Designing a minibinder against a bacterial virulence factor domain-containing protein

The target is a bacterial virulence factor domain-containing protein, or possibly one domain of it.

Target sequence: MAHYQVLYWDDIPTQVKAWDEFDEAKVQLDPVFMERVDARAQKEGKIDSASYLGAFKWSDPQEREGEADDVADELKLELEAKYL

Starting binder sequence: EEEEEEEEEEELSEEEEELREKFELMMSIYEMSKRRFRERAEYFRRKAEEGEEGEEGEKERAERILAIIAKNLDSIFEILKELSAELEELEEED

Backbone model:
Amino acid sequence: MAHYQVLYWDDIPTQVKAWDEFDEAKVQLDPVFMERVDARAQKEGKIDSASYLGAFKWSDPQEREGEADDVADELKLELEAKYL
Amino acid sequence: EEEEEEEEEEELSEEEEELREKFELMMSIYEMSKRRFRERAEYFRRKAEEGEEGEEGEKERAERILAIIAKNLDSIFEILKELSAELEELEEED
């Protein structure tokens, strides 16, 4: 049983963090997601550190059966399938 | 006789929890940004090597984007150091 959270910039997912009793795993989503973040930040003028960093937020923790590494990879694939 | 110090959490545990949440967030952004900087730099280098950049302006734009990422990494690192120090002060035995 693992717990996980998704890191969003505004409403764009960027990373998955998962953990269990023994391990913690972090995976970054496809580079296109951060390309979308950068493009939007530049268009809106949110390129200073305070504005850029302030848009990052974790989702609420959720649970999923599996080890941390497997759960993180699974969530990455699901999010990429949804948005790519 | 006391062999080991007892650690007692004070009623300020909510404040400590908030600091830990902020630290965790900043650490995650920091790790992601480090990996991202390297990957983006490799992408731009590969495009330049293949000659797909036809203008000098594209190279300058790429360097500017990398500089923005690096500047944010510096800011995140500074924040992490301050949060770590605050957490250490709260974790010390009274």

Every structure and outcome here is a computed prediction, not a laboratory measurement.

Consider S28N, M32Y and R36Y in the starting binder, our first template. S28 hydrogen-bonds to target Q15, M32 nestles among target T14, Q28, M34 and F56, and R36 lies against target M34 while pairing with target D38. Do these substitutions raise, lower or preserve binding?

Result: They lower predicted binding sharply, leaving no reliable bound structure. Tyrosine may crowd the site around position 32, but any of the three could be responsible.

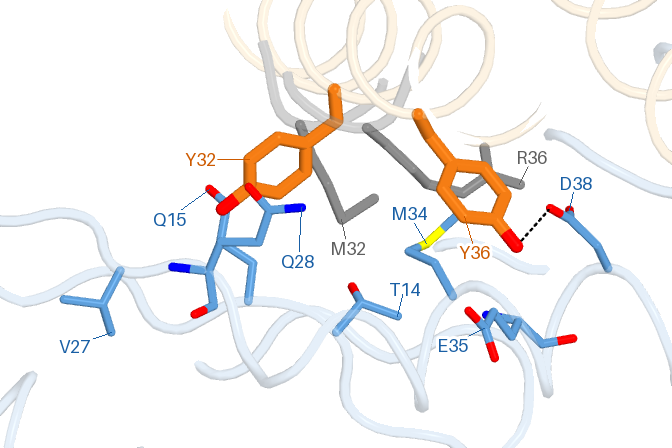
M32Y and R36Y near target Q28, M34 and D38, with old side chains gray, new ones orange and target residues blue. Throughout, dashed lines are the polar contacts of just the one model drawn; a bond that most other predictions lack is treated as absent in the text.

Binder E24 forms a salt bridge with target K17 but sits near the target's own E24, while binder N72 hydrogen-bonds to target S49. Would E24Q with N72D make binding worse or better?

Result: Worse, in the prediction, and the binder's placement becomes uncertain. Losing the salt bridge may outweigh any relief from repulsion, or the new aspartate may repel target D48.

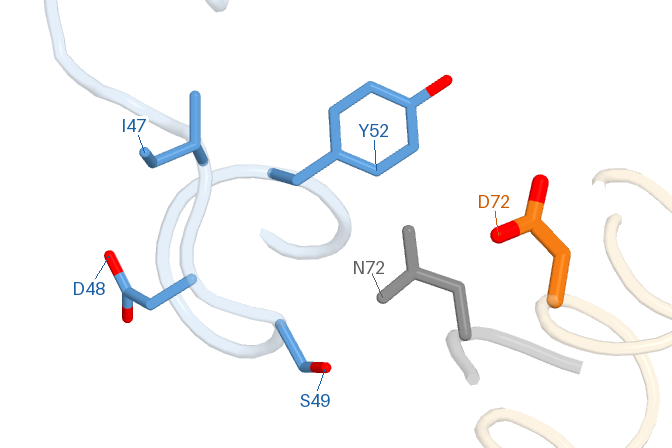
N72D beside target I47, D48, S49 and Y52.

I65, on the binder's second helix, only grazes target Q42. Does binding rise after I65K?

Result: No, predicted binding falls. No dependable complex emerges, and so faint a contact does not explain the loss.

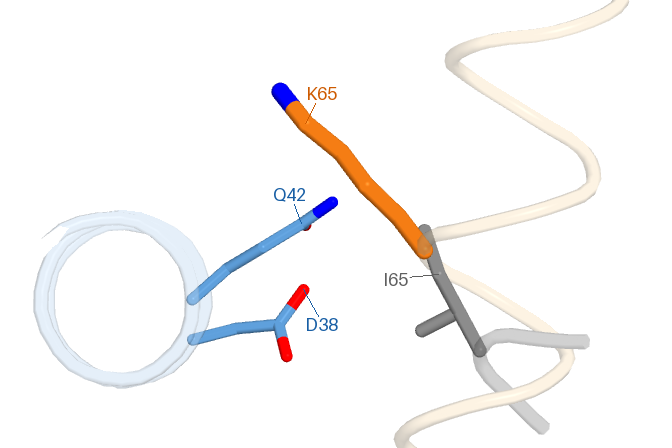
I65K with target D38 and Q42.

Consider E24V, R40V and I79W. Binder E24 pairs with target K17, binder R40 pairs with target E35 and D38, and binder I79 brushes target L53. Is binding raised, lowered or preserved?

Result: Predicted binding is lowered, with no clear docking arrangement. Valines cannot make those salt bridges, a plausible cost, though the bulky tryptophan may contribute.

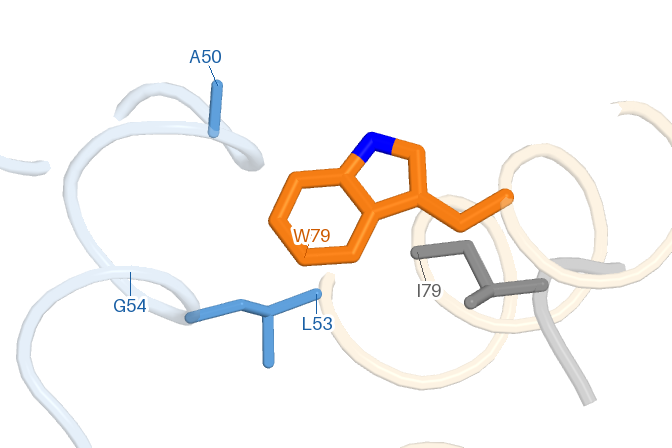
I79W near target A50, L53 and G54.

Return to binder N72 and its hydrogen bond to target S49. Would N72H alone make binding worse or better?

Result: Better, as modelled, and this variant becomes the template. H72 rests against target Y52, suggesting that its ring offers a packing surface that asparagine and aspartate lack. Binder S28 also switches its hydrogen bond from target Q15 to K26.

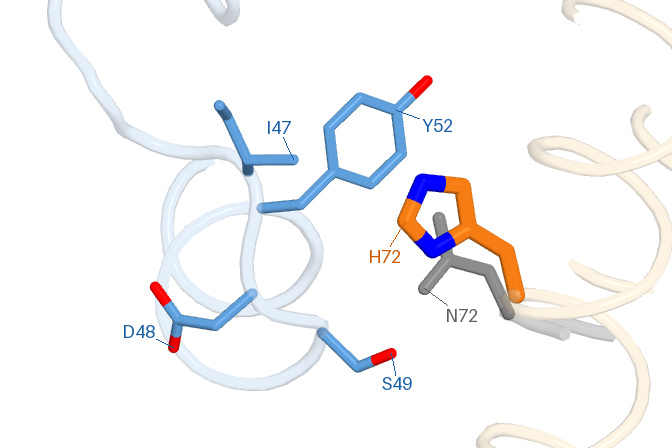
N72H among target I47, D48, S49 and Y52.

Binder E1 has no lasting target contact, and binder R35 now only skims target Q28. Can you determine whether binding rises after E1S with R35N?

Result: Yes, predicted binding rises, and both substitutions are kept. S1 and N35 touch as little as their predecessors, but binder M26 gains packing against target L53, as does binder M32 against target T14. The helix may settle differently, though neither substitution can be credited alone.

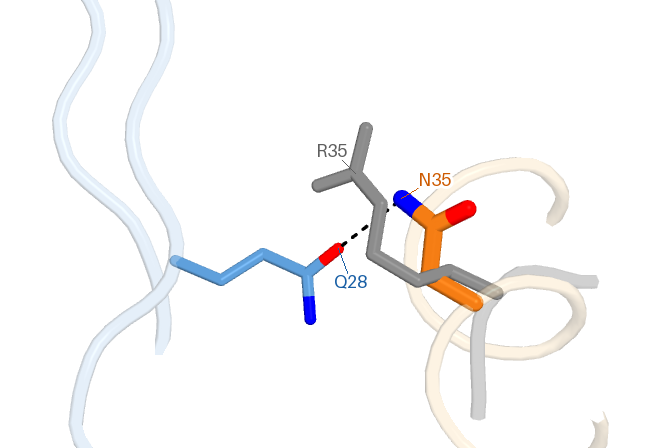
R35N beside target Q28.

Consider I29S, R64H and K71T. Binder I29 leans on target F56, binder R64 has no regular partner, and binder K71 just reaches target I47. Does this variant raise, lower or preserve binding?

Result: It greatly lowers predicted binding, and the binder cannot be placed reliably. The likeliest cause is a small polar serine replacing the hydrophobic partner of target F56.

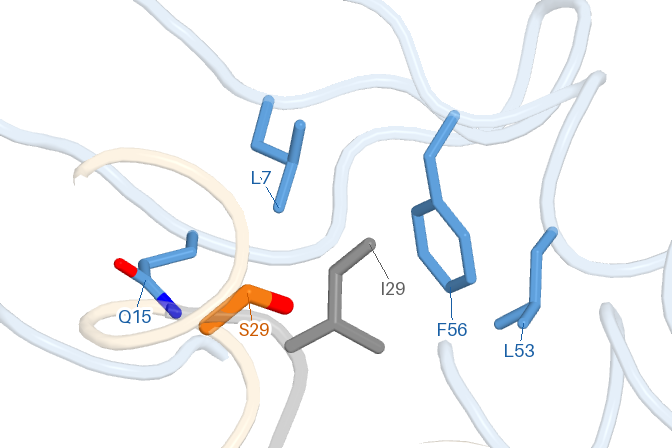
I29S overlaid on the template's pose, with target L7, Q15, L53 and F56.

Binder M32 fills the space among target T14, Q28, M34 and F56, and binder S75 hydrogen-bonds to target S49. Would M32N with S75L make binding worse or better?

Result: Far worse, by prediction, with no trustworthy complex. Asparagine is probably too short and polar for that space, and leucine has no hydroxyl to offer target S49. Either could be costly.

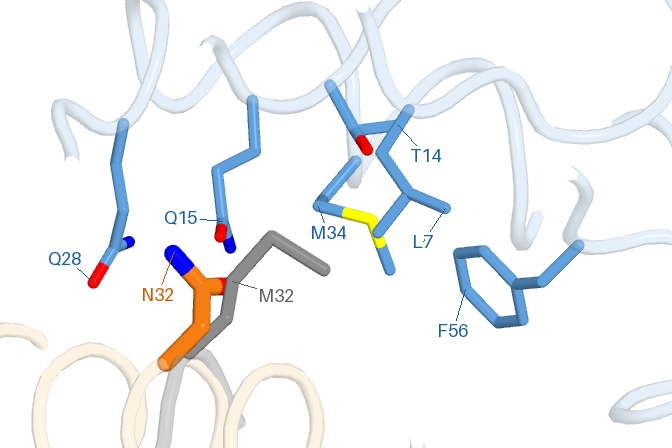
M32N overlaid on the template's pose, near target T14, Q28, M34 and F56.

In the current template, neither E14 nor I65 keeps contact with the target. Does binding rise after E14R with I65K?

Result: Yes, it is predicted to rise, and both join the template. R14 makes no steady contact, K65 lightly touches target E35, and binder R36 gains a salt bridge to that same glutamate. Added positive charge may suit this acidic target. Yet I65K alone hurt the starting design, so the gain seems to depend on E14R or the intervening substitutions.

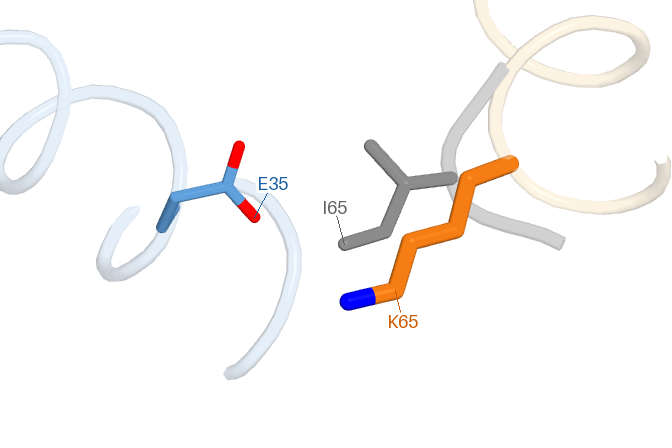
I65K beside target E35.

Consider L25W and E31L. Binder L25 sits against target W58, while binder E31 grazes target K26. Do they raise, lower or preserve binding?

Result: They lower computed binding severely, leaving the arrangement unresolved. Tryptophan may be too large for the leucine's place, and E31L also removes a negative charge near a target lysine.

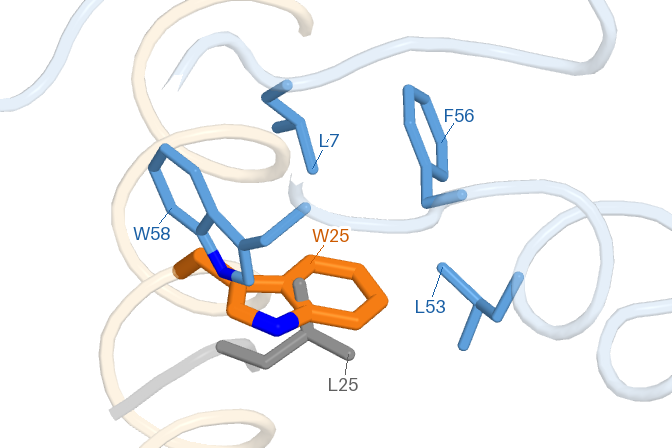
L25W near target L7, L53, F56 and W58.

Now isolate binder M32, with its contacts to target T14, Q28, M34 and F56. Would M32L make binding worse or better?

Result: Neither; predicted binding is about the same, so the template keeps methionine. Leucine holds all those contacts except F56. Binder R36 and R40 lose their salt bridges to target E35, while binder R36 and E39 gain packing against target E35 and P31, respectively. The changes seem to balance.

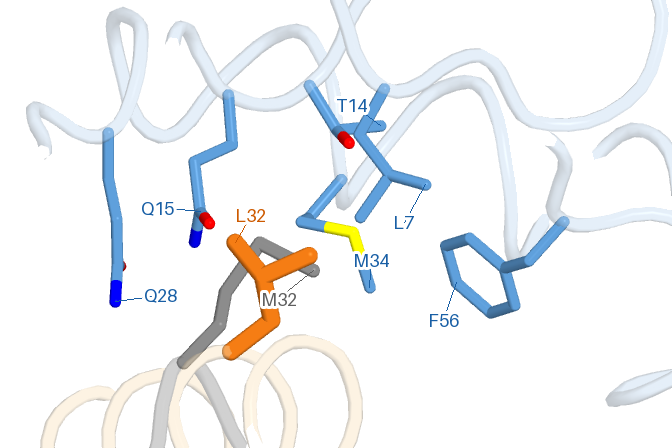
M32L among target T14, Q28, M34 and F56.

Binder I29 presses against target F56, and binder I79 makes slight contact with target L53. Can you tell whether binding rises after I29A with I79Q?

Result: No, predicted binding falls steeply, with no convincing fit. Alanine is nonpolar but small, so position 29 may need bulk too, although I79Q could share the blame.

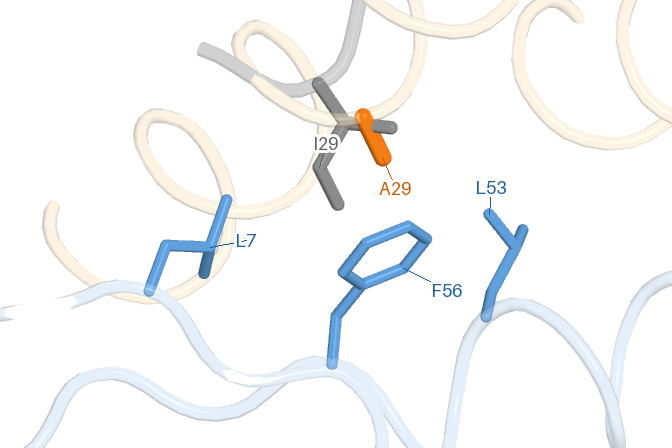
I29A with target L7, L53 and F56.

Consider I29K with E39N, which replace that same partner of target F56 and a binder glutamate brushing target P31. Is binding raised, lowered or preserved?

Result: Modelled binding is much lower, and the docking is uncertain. Lysine has length but brings charge to a hydrophobic patch. Every variant replacing I29 has fared badly, which suggests it matters, though none changes it alone.

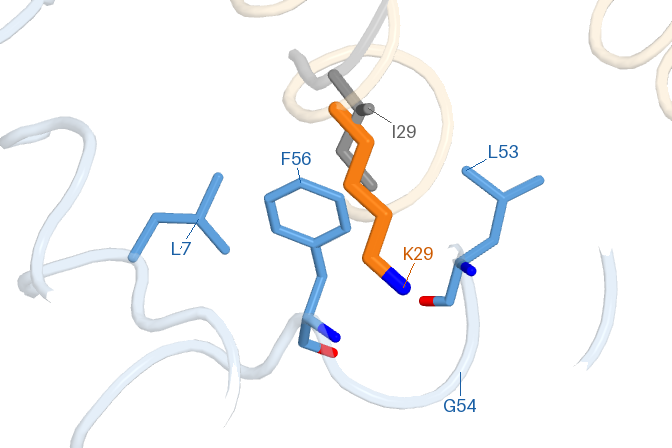
I29K overlaid on the template's pose, with target L7, L53, G54 and F56.

E49, on the binder's first helix, has no persistent target contact. Would E49A make binding worse or better?

Result: Neither, as computed, and the template stands. Alanine finds no partner either, which probably explains the indifference.

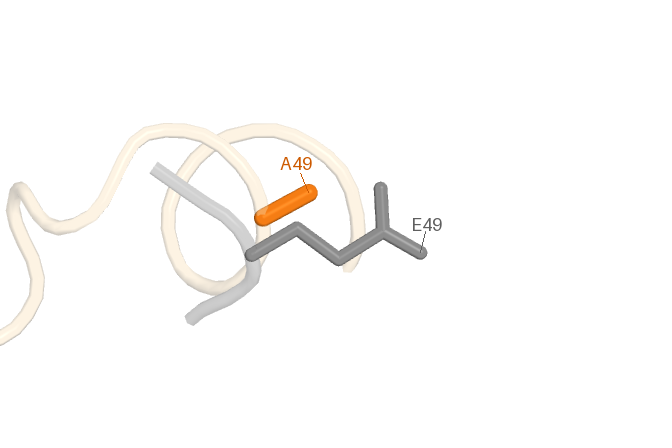
E49A, with no target residue close enough to draw.

Binder K65 skims target E35, and binder I76 rests on target L53. Does binding rise after K65R with I76G?

Result: No, expected binding drops heavily, and no reliable complex is found. Arginine preserves the charge, so suspicion falls on glycine, which removes a hydrophobic side chain and tends to destabilize helices.

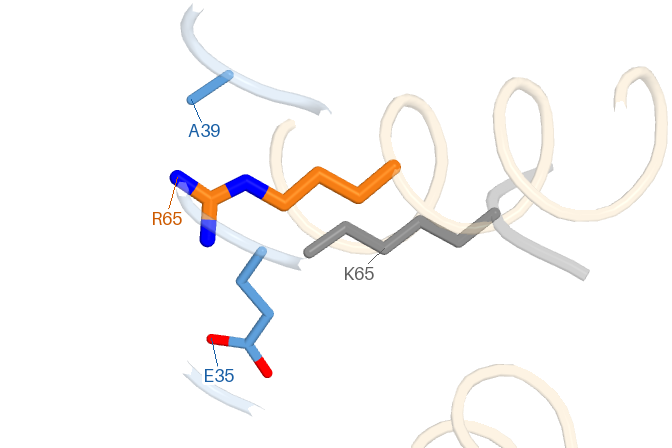
K65R near target E35 and A39.

Consider K22E, M32L and R36F. Binder K22 has no steady partner, and binder M32 touches target T14, Q28, M34 and F56. Binder R36 lies on target M34 and forms salt bridges with target E35 and D38. Does the combination raise, lower or preserve binding?

Result: It raises predicted binding, and all three are carried forward. E22 makes no lasting contact, L32 retains methionine's partners, and F36 lies across target M34, E35 and D38. Binder E39 and R40 gain packing against target P31 and E35, respectively, and binder H72 gains a hydrogen bond to target S49. Since M32L alone was neutral, a reasonable guess is that the ring's packing outweighs the lost salt bridges, though its effect is not isolated.

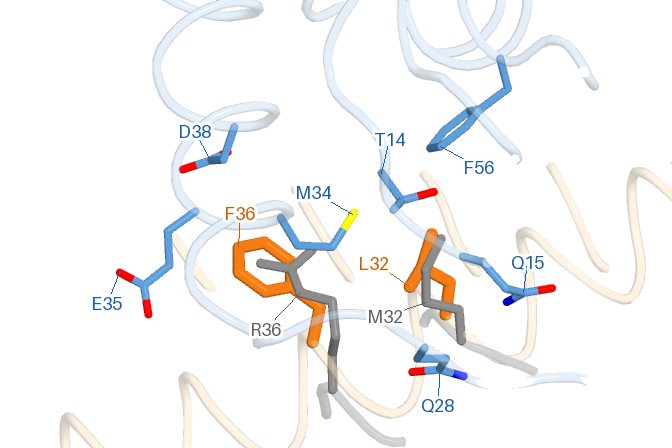
M32L and R36F with target T14, Q28, M34, E35, D38 and F56.

Binder L32 now touches target T14, Q28, M34 and F56, while binder E39 rests on target P31, near the like charge of target E35. Would L32I with E39K make binding worse or better?

Result: Far worse, in the prediction. I32 keeps target Q28 and M34 and adds Q15, but loses T14 and F56. K39 still meets target P31. Binder R40 loses its packing against target E35, and binder K71 and H72 lose hydrogen bonds to the target's I47 backbone and S49. Isoleucine branches closer to the backbone than leucine and may shift the fit, though the charge reversal could also matter.

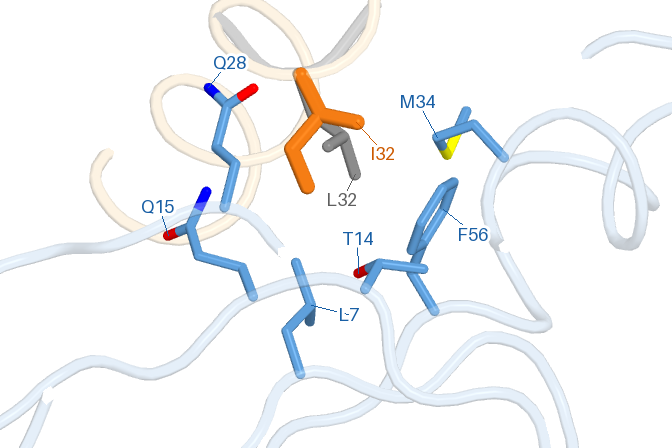
L32I among target T14, Q15, Q28, M34 and F56.

The best design overall carries E1S, E14R, K22E, M32L, R35N, R36F, I65K and N72H. Its interface is modelled with confidence, and its predicted binding is far better than the starting binder's.

Final sequence: SEEEEEEEEEELSREEEELREEFELMMSIYELSKNFFRERAEYFRRKAEEGEEGEEGEKERAERKLAIIAKHLDSIFEILKELSAELEELEEED

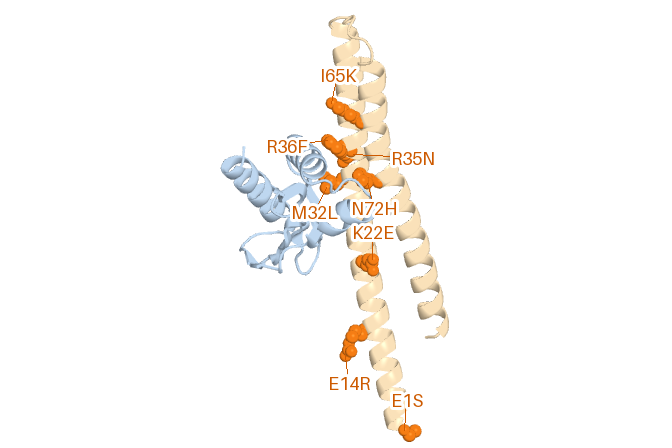
The final complex, with the target pale blue, the binder pale orange and side chains that differ from the start as orange spheres.

What does this target want from a binder? The predictions favor a hydrophobic stripe along the binder's first helix: L25 against target W58, I29 against target F56, leucine or methionine at 32 among target T14, Q28, M34 and F56, and phenylalanine at 36 over target M34. Polar contacts border the stripe, with binder S28 and E31 meeting target K26, binder N35 meeting target Q28, and binder R40 pairing with target E35.

On the second helix, they favor histidine at 72 against target Y52 and S49, the one gain traced to a single substitution. Alongside it, binder K71 and S75 hydrogen-bond to the target's I47 backbone and S49, and hydrophobic binder I76 covers target L53.

The warnings come mostly from combined substitutions and so are tentative. The predictions disfavor small or charged residues at 29, tryptophan at 25, tyrosine, asparagine or isoleucine at 32, aspartate at 72, glycine at 76, and stripping the charges from 24 and 40.